How can a small helical protein hold on to a surface that mixes greasy, polar and charged side chains? Burying the greasy ones pays, but polar groups stripped of water need new partners. The target here is a putative cyclic nucleotide binding protein from Gammaproteobacteria, and the binder has 64 residues. All structures and effects on binding below are computed, not measured.

Target: MDSINSLAEQGFKIFCREIELRALKTKVFYPCEYLLHQGQEILELFWVESGKFTIDYTANNGRIYNLGLNVVEHHLFGEVEYLTSSPCQFNVKASEIVQTKVLPAKLMTEILQVDPSVGIWMSQALSSRYQAGMTMTMNRFLHPLIYNIAWDFQQRFIGAKPAVSFSHVYKEAERFGCSERVYSRVVNQLLDMALIEKVENQLHVKDIEALTTFLSMNQSNK

Starting binder: GISKSDVAQFLFNQRKLQAIIILLDYVVNGPNSKDAQKKAKEFMKDFREELEDFLEAADDDDDD

Predicted structure:
């Protein structure tokens, strides 16, 4: 019996082959352009090889909640709402120039029928994103803001993600659910602790071992 | 603390479980199964309503 990873790899290969055979339209999104709007019917999905995106939610009272920057590889936007036959629940905005392939929803259904391993691949990809999101959520629920921001710097270092720019402080504050003043205060605390450093208007991890120790020594303190 | 953005993030993440259930049902039972999709749609509606209720109730505590 094939392992679940082997079946998922097979499903991914089949999906990629079907995408290529069907000569899908290419669509380019520029920073601040939306791929998906809240309330939208999902008639098309967007296949992305790699890119940076921001997710946000507009509440009924009009307030906007930023759910954070997402760096993705091999991702199909719109898949959750397509699968649940529901209107798009969140806004998806490009945070850089990204190239996508436009996949009609009816075609996605045909691809799923080619081989059951396609569904297994999609399930594994969603499960991996769920696990990552749950880790992020649990950190926010269980740790004070300073530890959440410090953890984010650690994850950026481990994942080789772009440094935080001072020109984007308002976006970072929104992502953590705090004011710019509060975010800046925490950043200054991390700078004072020599865990991060400012270089050329960007924030970097200064000492990854010290940062990791800070996070581990303080995660269960009561 | 728990912010409004934290709760929205939690619910954003939880909707993936319904999609996974539908995908696995599709793998097992084929494309014509409609029961999982109906339950998932109801679940998504219920979660959205709860999110809106939470956000409305918490407005009294957020003075900006």
């Amino acid at each position: 019996m094939d392992s679940i990873n082997s079946l998922a790899e097979q499903g991914f290969k089949i999906f990629c082959r079907e995408i290529e055979l069907r000569a899908l339209k290419t669509k380019v999104f520029y920073p601040c352009e939306y791929l998906l709007h809240q309330g939208q019917e999902i008639l098309e999905l967007f296949w992305v090889e790699s890119g940076k995106f921001t997710i946000d939610y507009t509440a009924n009272n009009g307030r906007i909640y930023n759910l954070g920057l997402n760096v993705v590889e091999h991702h199909l936007f719109g898949e959750v709402e397509y699968l649940t036959s529901s209107p798009c629940q969140f806004n998806v905005k490009a945070s850089e120039i990204v190239q996508t392939k436009v996949l009609p929803a009816k075609l996605m259904t045909e691809i799923l029928q080619v081989d059951p391993s396609v569904g297994i691949w999609m399930s594994q990809a969603l499960s991996s994103r769920y696990q990552a999101g749950m880790t992020m959520t649990m950190n926010r629920f269980l740790h004070p803001l300073i530890y959440n921001i410090a953890w984010d710097f650690q994850q950026r270092f481990i994942g080789a993600k772009p440094a935080v720019s001072f020109s984007h402080v308002y976006k970072e504050a929104e992502r953590f659910g705090c004011s710019e003043r509060v975010y800046s205060r925490v950043v200054n605390q991390l700078l004072d602790m020599a865990l991060i450093e400012k270089v050329e208007n960007q924030l970097h991890v200064k000492d990854i071992e010290a940062l990791t120790t800070f996070l581990s020594m303080n995660q269960s303190n009561k | 603390g728990i912010s409004k953005s934290d709760v929205a993030q939690f619910l954003f993440n939880q909707r993936k479980l319904q999609a996974i259930i539908i995908l696995l049902d599709y793998v097992v039972n084929g494309p014509n199964s409609k029961d999982a999709q109906k339950k998932a749609k109801e679940f998504m509606k219920d979660f959205r309503e709860e999110l809106e209720d939470f956000l409305e109730a918490a407005d009294d505590d957020d003075d900006d």

The starting binder has no reliably predicted placement. Each step makes swaps in the running best, and residues are the binder's unless marked as the target's.

Should Ala19Glu with Leu51Ala bind worse than the start? Yes, it is predicted to, so the start stays. The swaps add charge to helix 1 and trim helix 2, but neither design docks convincingly, so contacts offer no explanation.

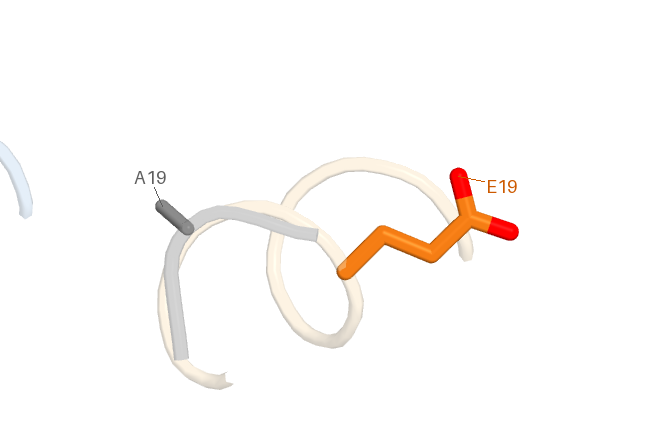
Ala19Glu, with the old binder laid onto the new pose and no target residue near enough to draw; close-ups show old side chains gray, new ones orange and target residues blue. Only one of the repeated predictions is pictured each time, with dashes for its possible hydrogen bonds; the text goes by what most predictions agree on, which may be fewer bonds.

Do Ser5Gln and Ala40Gly improve the fit? Yes, predicted binding improves, and both are kept. A credible pose appears: Gln5 in helix 1 hydrogen-bonds to the backbone of target Asn66, while Gly40 in helix 2 grazes target Thr84. Glutamine's reach may help, though neither swap is tested alone.

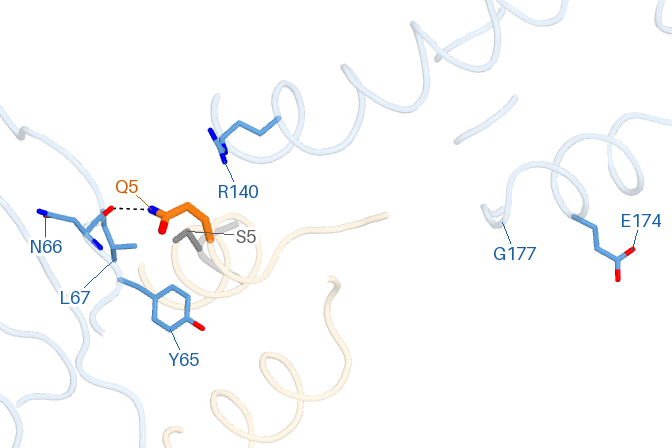
Ser5Gln with target Tyr65, Asn66 and Leu67.

If Ile2Leu and Leu24Ala were the only differences from the running best, would binding stay the same? No, it is expected to decrease. Ile2, in the opening loop, rested on target Phe141, and Leu24 brushed target Ser123. With one reshaped and the other shortened, the pose becomes uncertain.

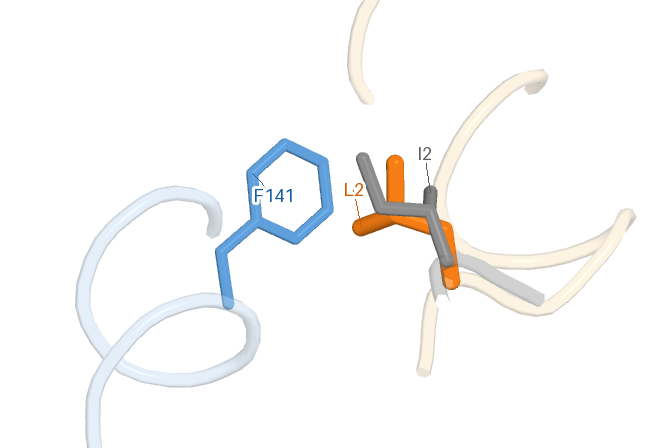
Ile2Leu with target Phe141.

Should Ile2Val with Phe47Tyr bind worse? No, the prediction is about level, and the running best stands. Val2 still meets target Phe141, and Tyr47 in helix 2 still lies against target Gln89 and Phe90, suggesting that both sites tolerate modest changes.

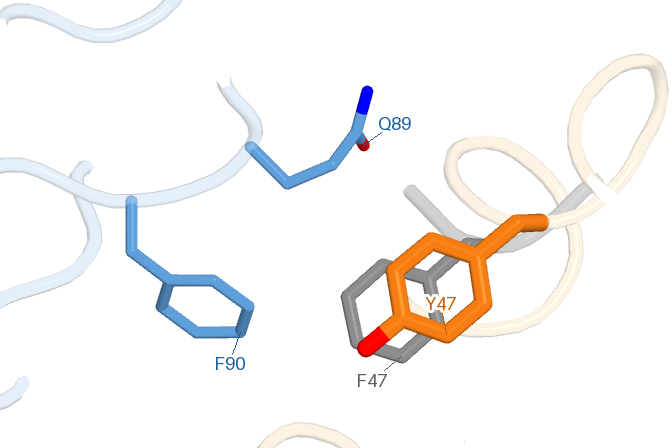
Phe47Tyr with target Gln89 and Phe90.

Do Val27Leu and Asp61Ala improve complementarity? No, modelled binding worsens. Val27 in helix 1 sat against target Gly119 and Ile120, and Asp61 in the acidic tail formed a salt bridge with target Arg63. Removing that charge could matter, but the variant has no dependable pose to inspect.

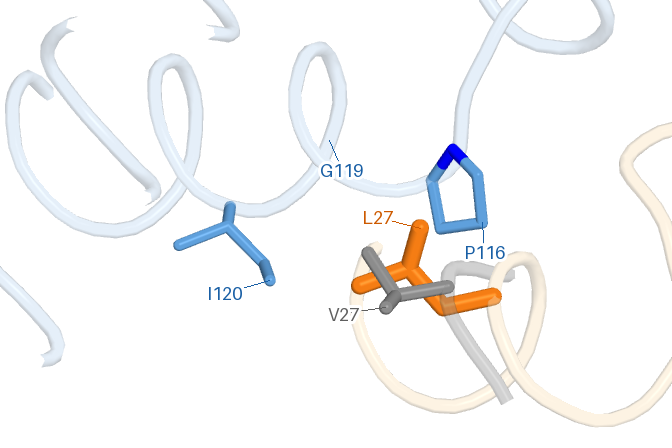
Val27Leu with target Pro116, Gly119 and Ile120.

Would binding be unchanged by Ala8Val and Ile22Val in helix 1? No, it is predicted to increase, and both carry forward. Position 8 goes from packing on target Tyr65 to lightly touching it and target Leu67. Position 22 keeps target Leu83 but leaves Thr84. These contacts do not clearly explain the gain.

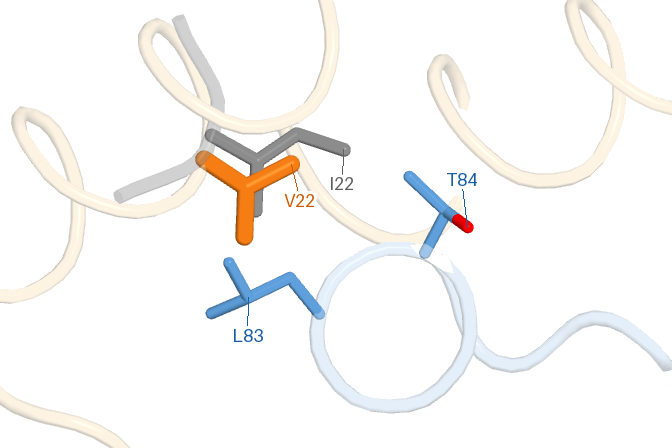
Ile22Val with target Leu83 and Thr84.

Should we expect worse binding from Ile2Val, Asp6Tyr, Gln37Tyr and Lys41Glu? Yes, the prediction falls. Val2 keeps its partner, and Tyr6 reaches target Phe176. However, positions 37 and 41 in helix 2 lose hydrogen bonds to the backbone of target Leu83 and Thr84, and Tyr37 bonds to target Ser85 instead. Removing an acid beside target Arg140 may also cost.

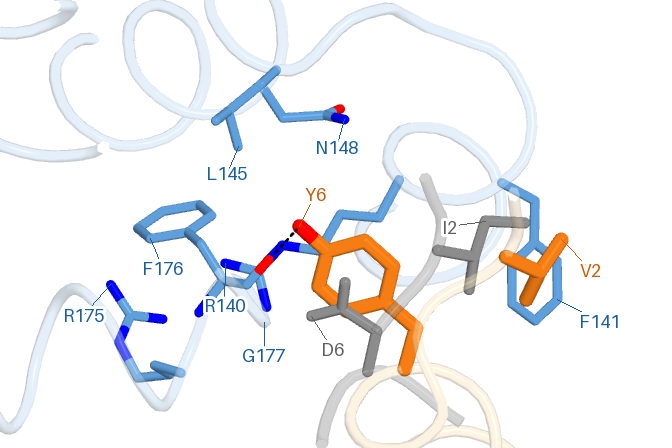
Asp6Tyr and Ile2Val with target Arg140, Phe141 and Phe176.

Do Lys41Pro and Arg48Tyr make a better interface? No, predicted binding is far worse. Proline, which lacks an amide hydrogen and can distort helices, loses the backbone bond to target Thr84. Tyr48 trades arginine's hydrogen bonds with target Tyr57 and Asn60 for one with Gln89. Either change could unsettle helix 2.

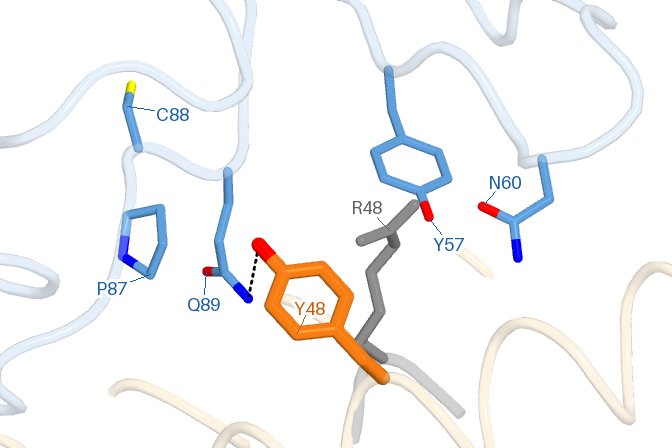
Arg48Tyr with target Tyr57, Asn60 and Gln89.

With Lys4Asn, Leu11Phe, Val27Leu and Ser33Leu, would binding remain the same? No, it is computed to increase, and all four are kept. Asn4 removes a positive charge near target Arg63 and hydrogen-bonds to target Tyr65. Leu27 extends to target Pro116, so leucine can fit here despite its earlier showing. Previously unengaged positions now make light contact: Phe11 with target Phe90, and Leu33 with target Tyr82, Thr109 and Leu112. Less repulsion and more burial plausibly contribute.

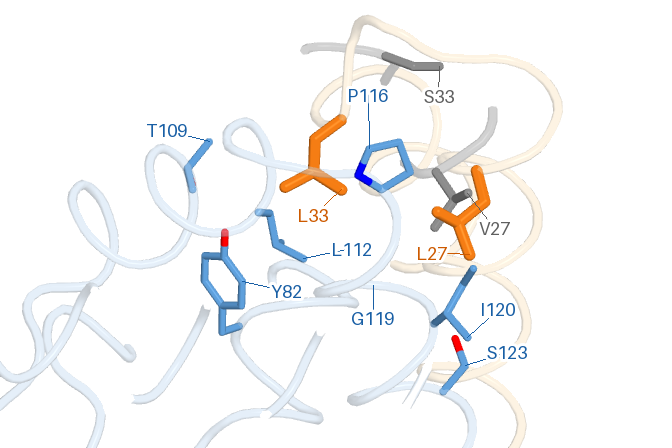
Val27Leu and Ser33Leu with target Tyr82, Leu112, Pro116 and Ile120.

Should Leu24His with Gln37Glu bind worse than the running best? Yes, according to the prediction. His24 loses leucine's faint contact with target Ser123, and Glu37 loses glutamine's hydrogen bond to the backbone of target Tyr82. Unlike an amide, a carboxylate cannot donate to a backbone carbonyl, which may explain that loss.

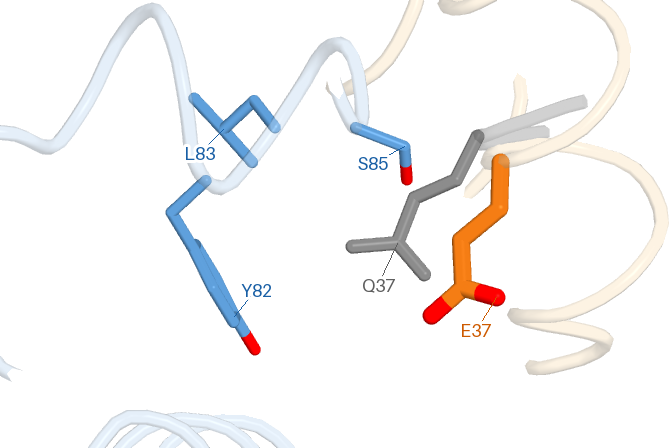
Gln37Glu with target Tyr82, Leu83 and Ser85.

Do Phe12Leu and Ile20Ser improve the fit of helix 1? No, modelled binding worsens greatly. Phe12 lay against target Ile55, Leu67 and Phe90, and leucine misses Ile55. Ile20 packed on target Leu126 and Ser127, which serine only skims. Both swaps probably give up hydrophobic burial.

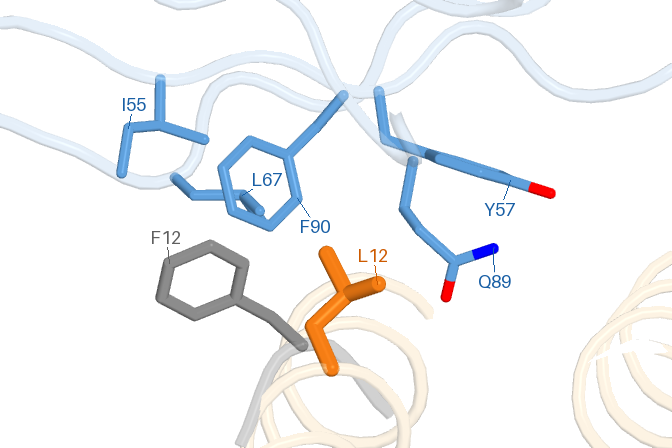
Phe12Leu with target Ile55, Leu67 and Phe90.

Would binding hold steady with Phe12Tyr, Asn13Leu, Met44Leu and Asp59Glu? No, it is predicted to drop sharply. Tyr12 keeps its neighbors but brings a hydroxyl into greasy surroundings. Leu13 cannot make asparagine's hydrogen bonds to target Thr137 and the Gly133 backbone, and Leu44 loses target Ser86. Glu59's new bond to target Asn61 apparently cannot compensate.

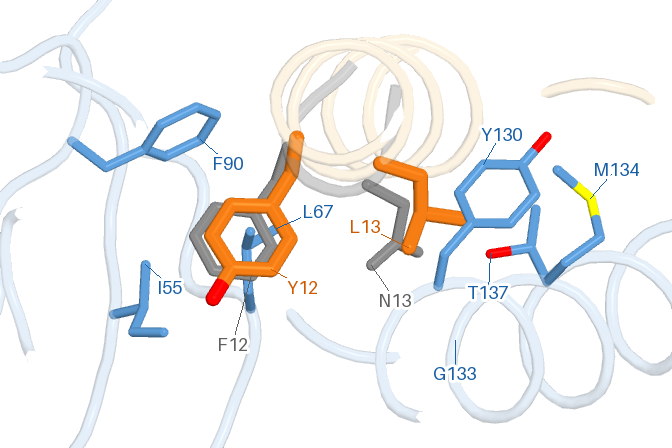
Asn13Leu and Phe12Tyr with target Ile55, Phe90, Gly133 and Thr137.

Should Ser3Thr with Lys16Asp bind worse? No, it is predicted to bind better and becomes the running best. Lys16 in helix 1 lay against target Arg129, another positive residue, whereas Asp16 forms a salt bridge with it, despite nearby target Glu79. This reversal is the likelier cause, though Thr3 also gains a slight contact with target Arg140.

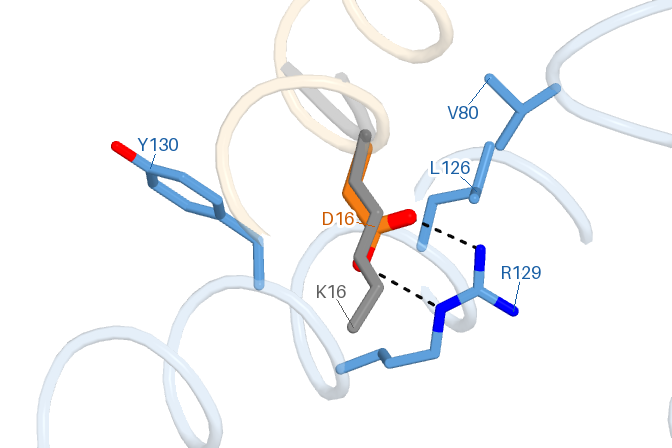
Lys16Asp with target Leu126, Arg129 and Tyr130.

Do Phe12His and Lys41Arg improve complementarity? No, computed binding worsens. His12 meets the same hydrophobic partners as phenylalanine, but its smaller, polar ring probably suits them less. Arg41 keeps the bond to target Thr84 and adds one to the backbone of target Ser85, with no net benefit for the pair.

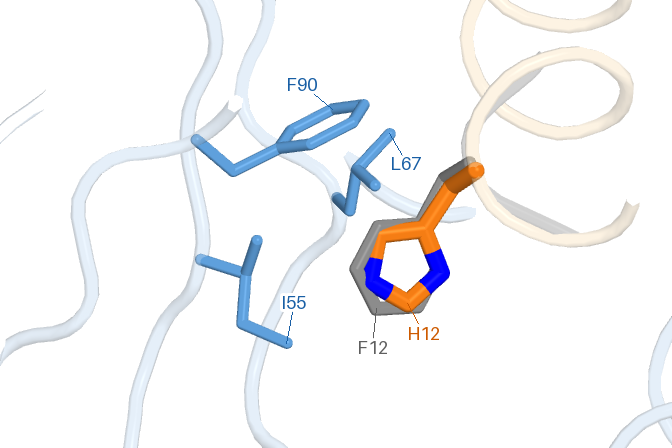
Phe12His with target Ile55, Leu67 and Phe90.

If only Lys41Arg and Arg48Gln changed, would binding be the same? No, it is expected to decrease. Arg41 gains a salt bridge with the target's Glu41, but the shorter Gln48 loses hydrogen bonds to target Asn60 and the Thr58 backbone. That loss may outweigh the gain.

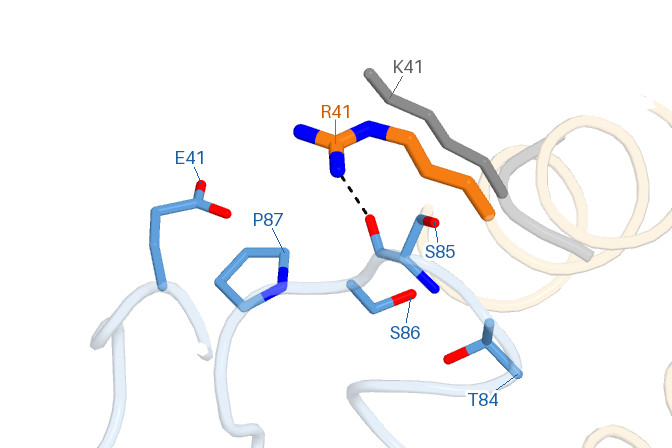
Lys41Arg with target Glu41, Thr84 and Ser85.

Should Gln9Asn with Lys38Glu bind worse? Yes, far worse in the prediction. The shorter Asn9 loosens glutamine's packing on target Leu67, while Val8 and Phe12 lose some hydrophobic partners, hinting that helix 1 shifts. Position 38 has no lasting target contact either way, though its charge reversal could act indirectly.

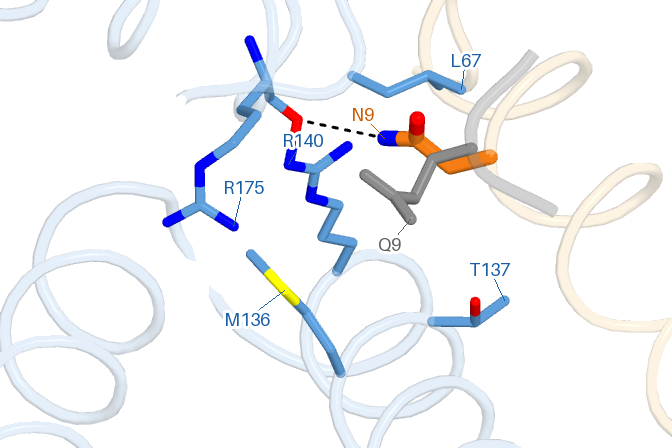
Gln9Asn with target Leu67, Arg140 and Arg175.

Do Phe10Met and Arg48Gln improve the interface? No, predicted binding declines. Position 10 in helix 1 leaves target Met134 for Thr137 and Phe141. Gln48 bonds to target Tyr57 but again gives up Thr58 and Asn60, consistent with arginine's reach being useful.

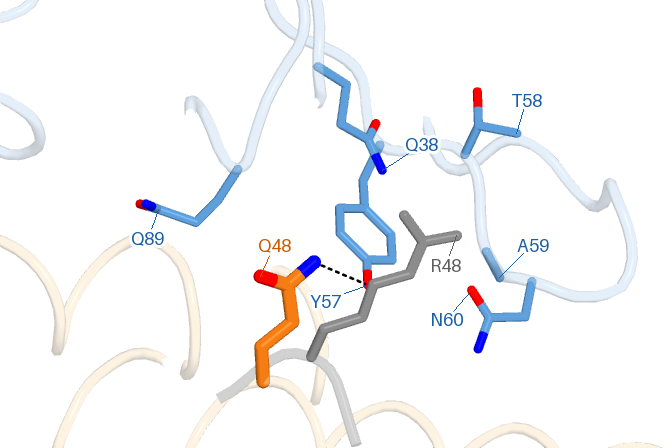
Arg48Gln with target Tyr57, Thr58 and Asn60.

Would Phe10Met and Leu51Ala leave binding unchanged? No, it is predicted to fall steeply. Met10 only brushes target Thr137, Ala51 loses leucine's packing on target Tyr57, and Arg15 parts from target Gln89. Since Phe10Met cost less alongside Arg48Gln, Leu51 may be an important support.

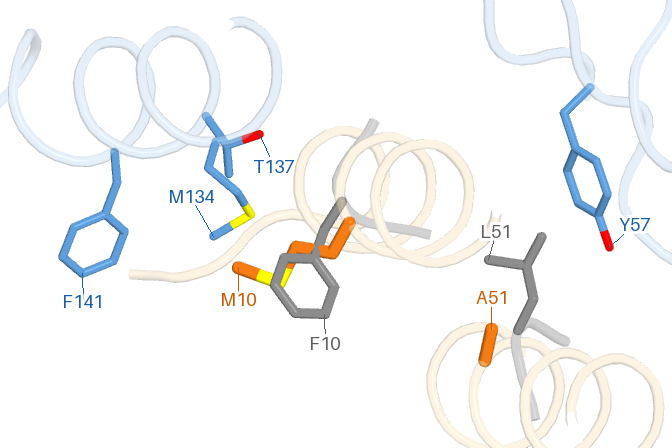
Phe10Met and Leu51Ala with target Tyr57, Met134 and Thr137.

The best design overall carries Ser3Thr, Lys4Asn, Ser5Gln, Ala8Val, Leu11Phe, Lys16Asp, Ile22Val, Val27Leu, Ser33Leu and Ala40Gly. It has a confidently modelled interface and is predicted to bind far better than the start.

Its sequence: GITNQDVVQFFFNQRDLQAIIVLLDYLVNGPNLKDAQKKGKEFMKDFREELEDFLEAADDDDDD

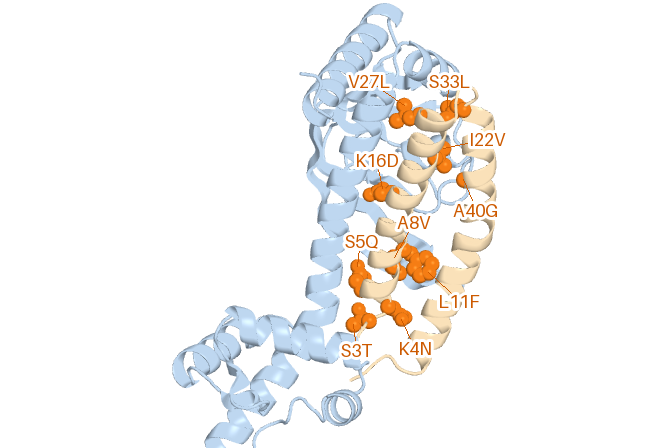
The final complex, with the target pale blue, the binder pale orange and side chains that differ from the start as orange spheres.

What, then, does this target want? Because swaps came in groups, individual preferences are inferences. The predictions favor a hydrophobic face along helix 1: Val8 and Phe12 around target Leu67 and Phe90, Phe10 on target Met134, Ile20 on target Leu126, and Leu27 by target Pro116 and Ile120. They favor neutral amides at positions 4, 5, 9 and 13, with Asp6 and Asp16 pairing with target Arg140 and Arg129. On helix 2, they favor Gln37 and Lys41 bonding to the target's backbone, Arg48 reaching target Thr58 and Asn60, and Leu51 covering target Tyr57.

The predictions argue against smaller or more polar residues at position 12, shortening positions 9, 20, 48 or 51, proline at 41, and positive charge facing the target's arginines. They also discourage trading established hydrogen bonds for new contacts, since several variants gain partners yet fare worse.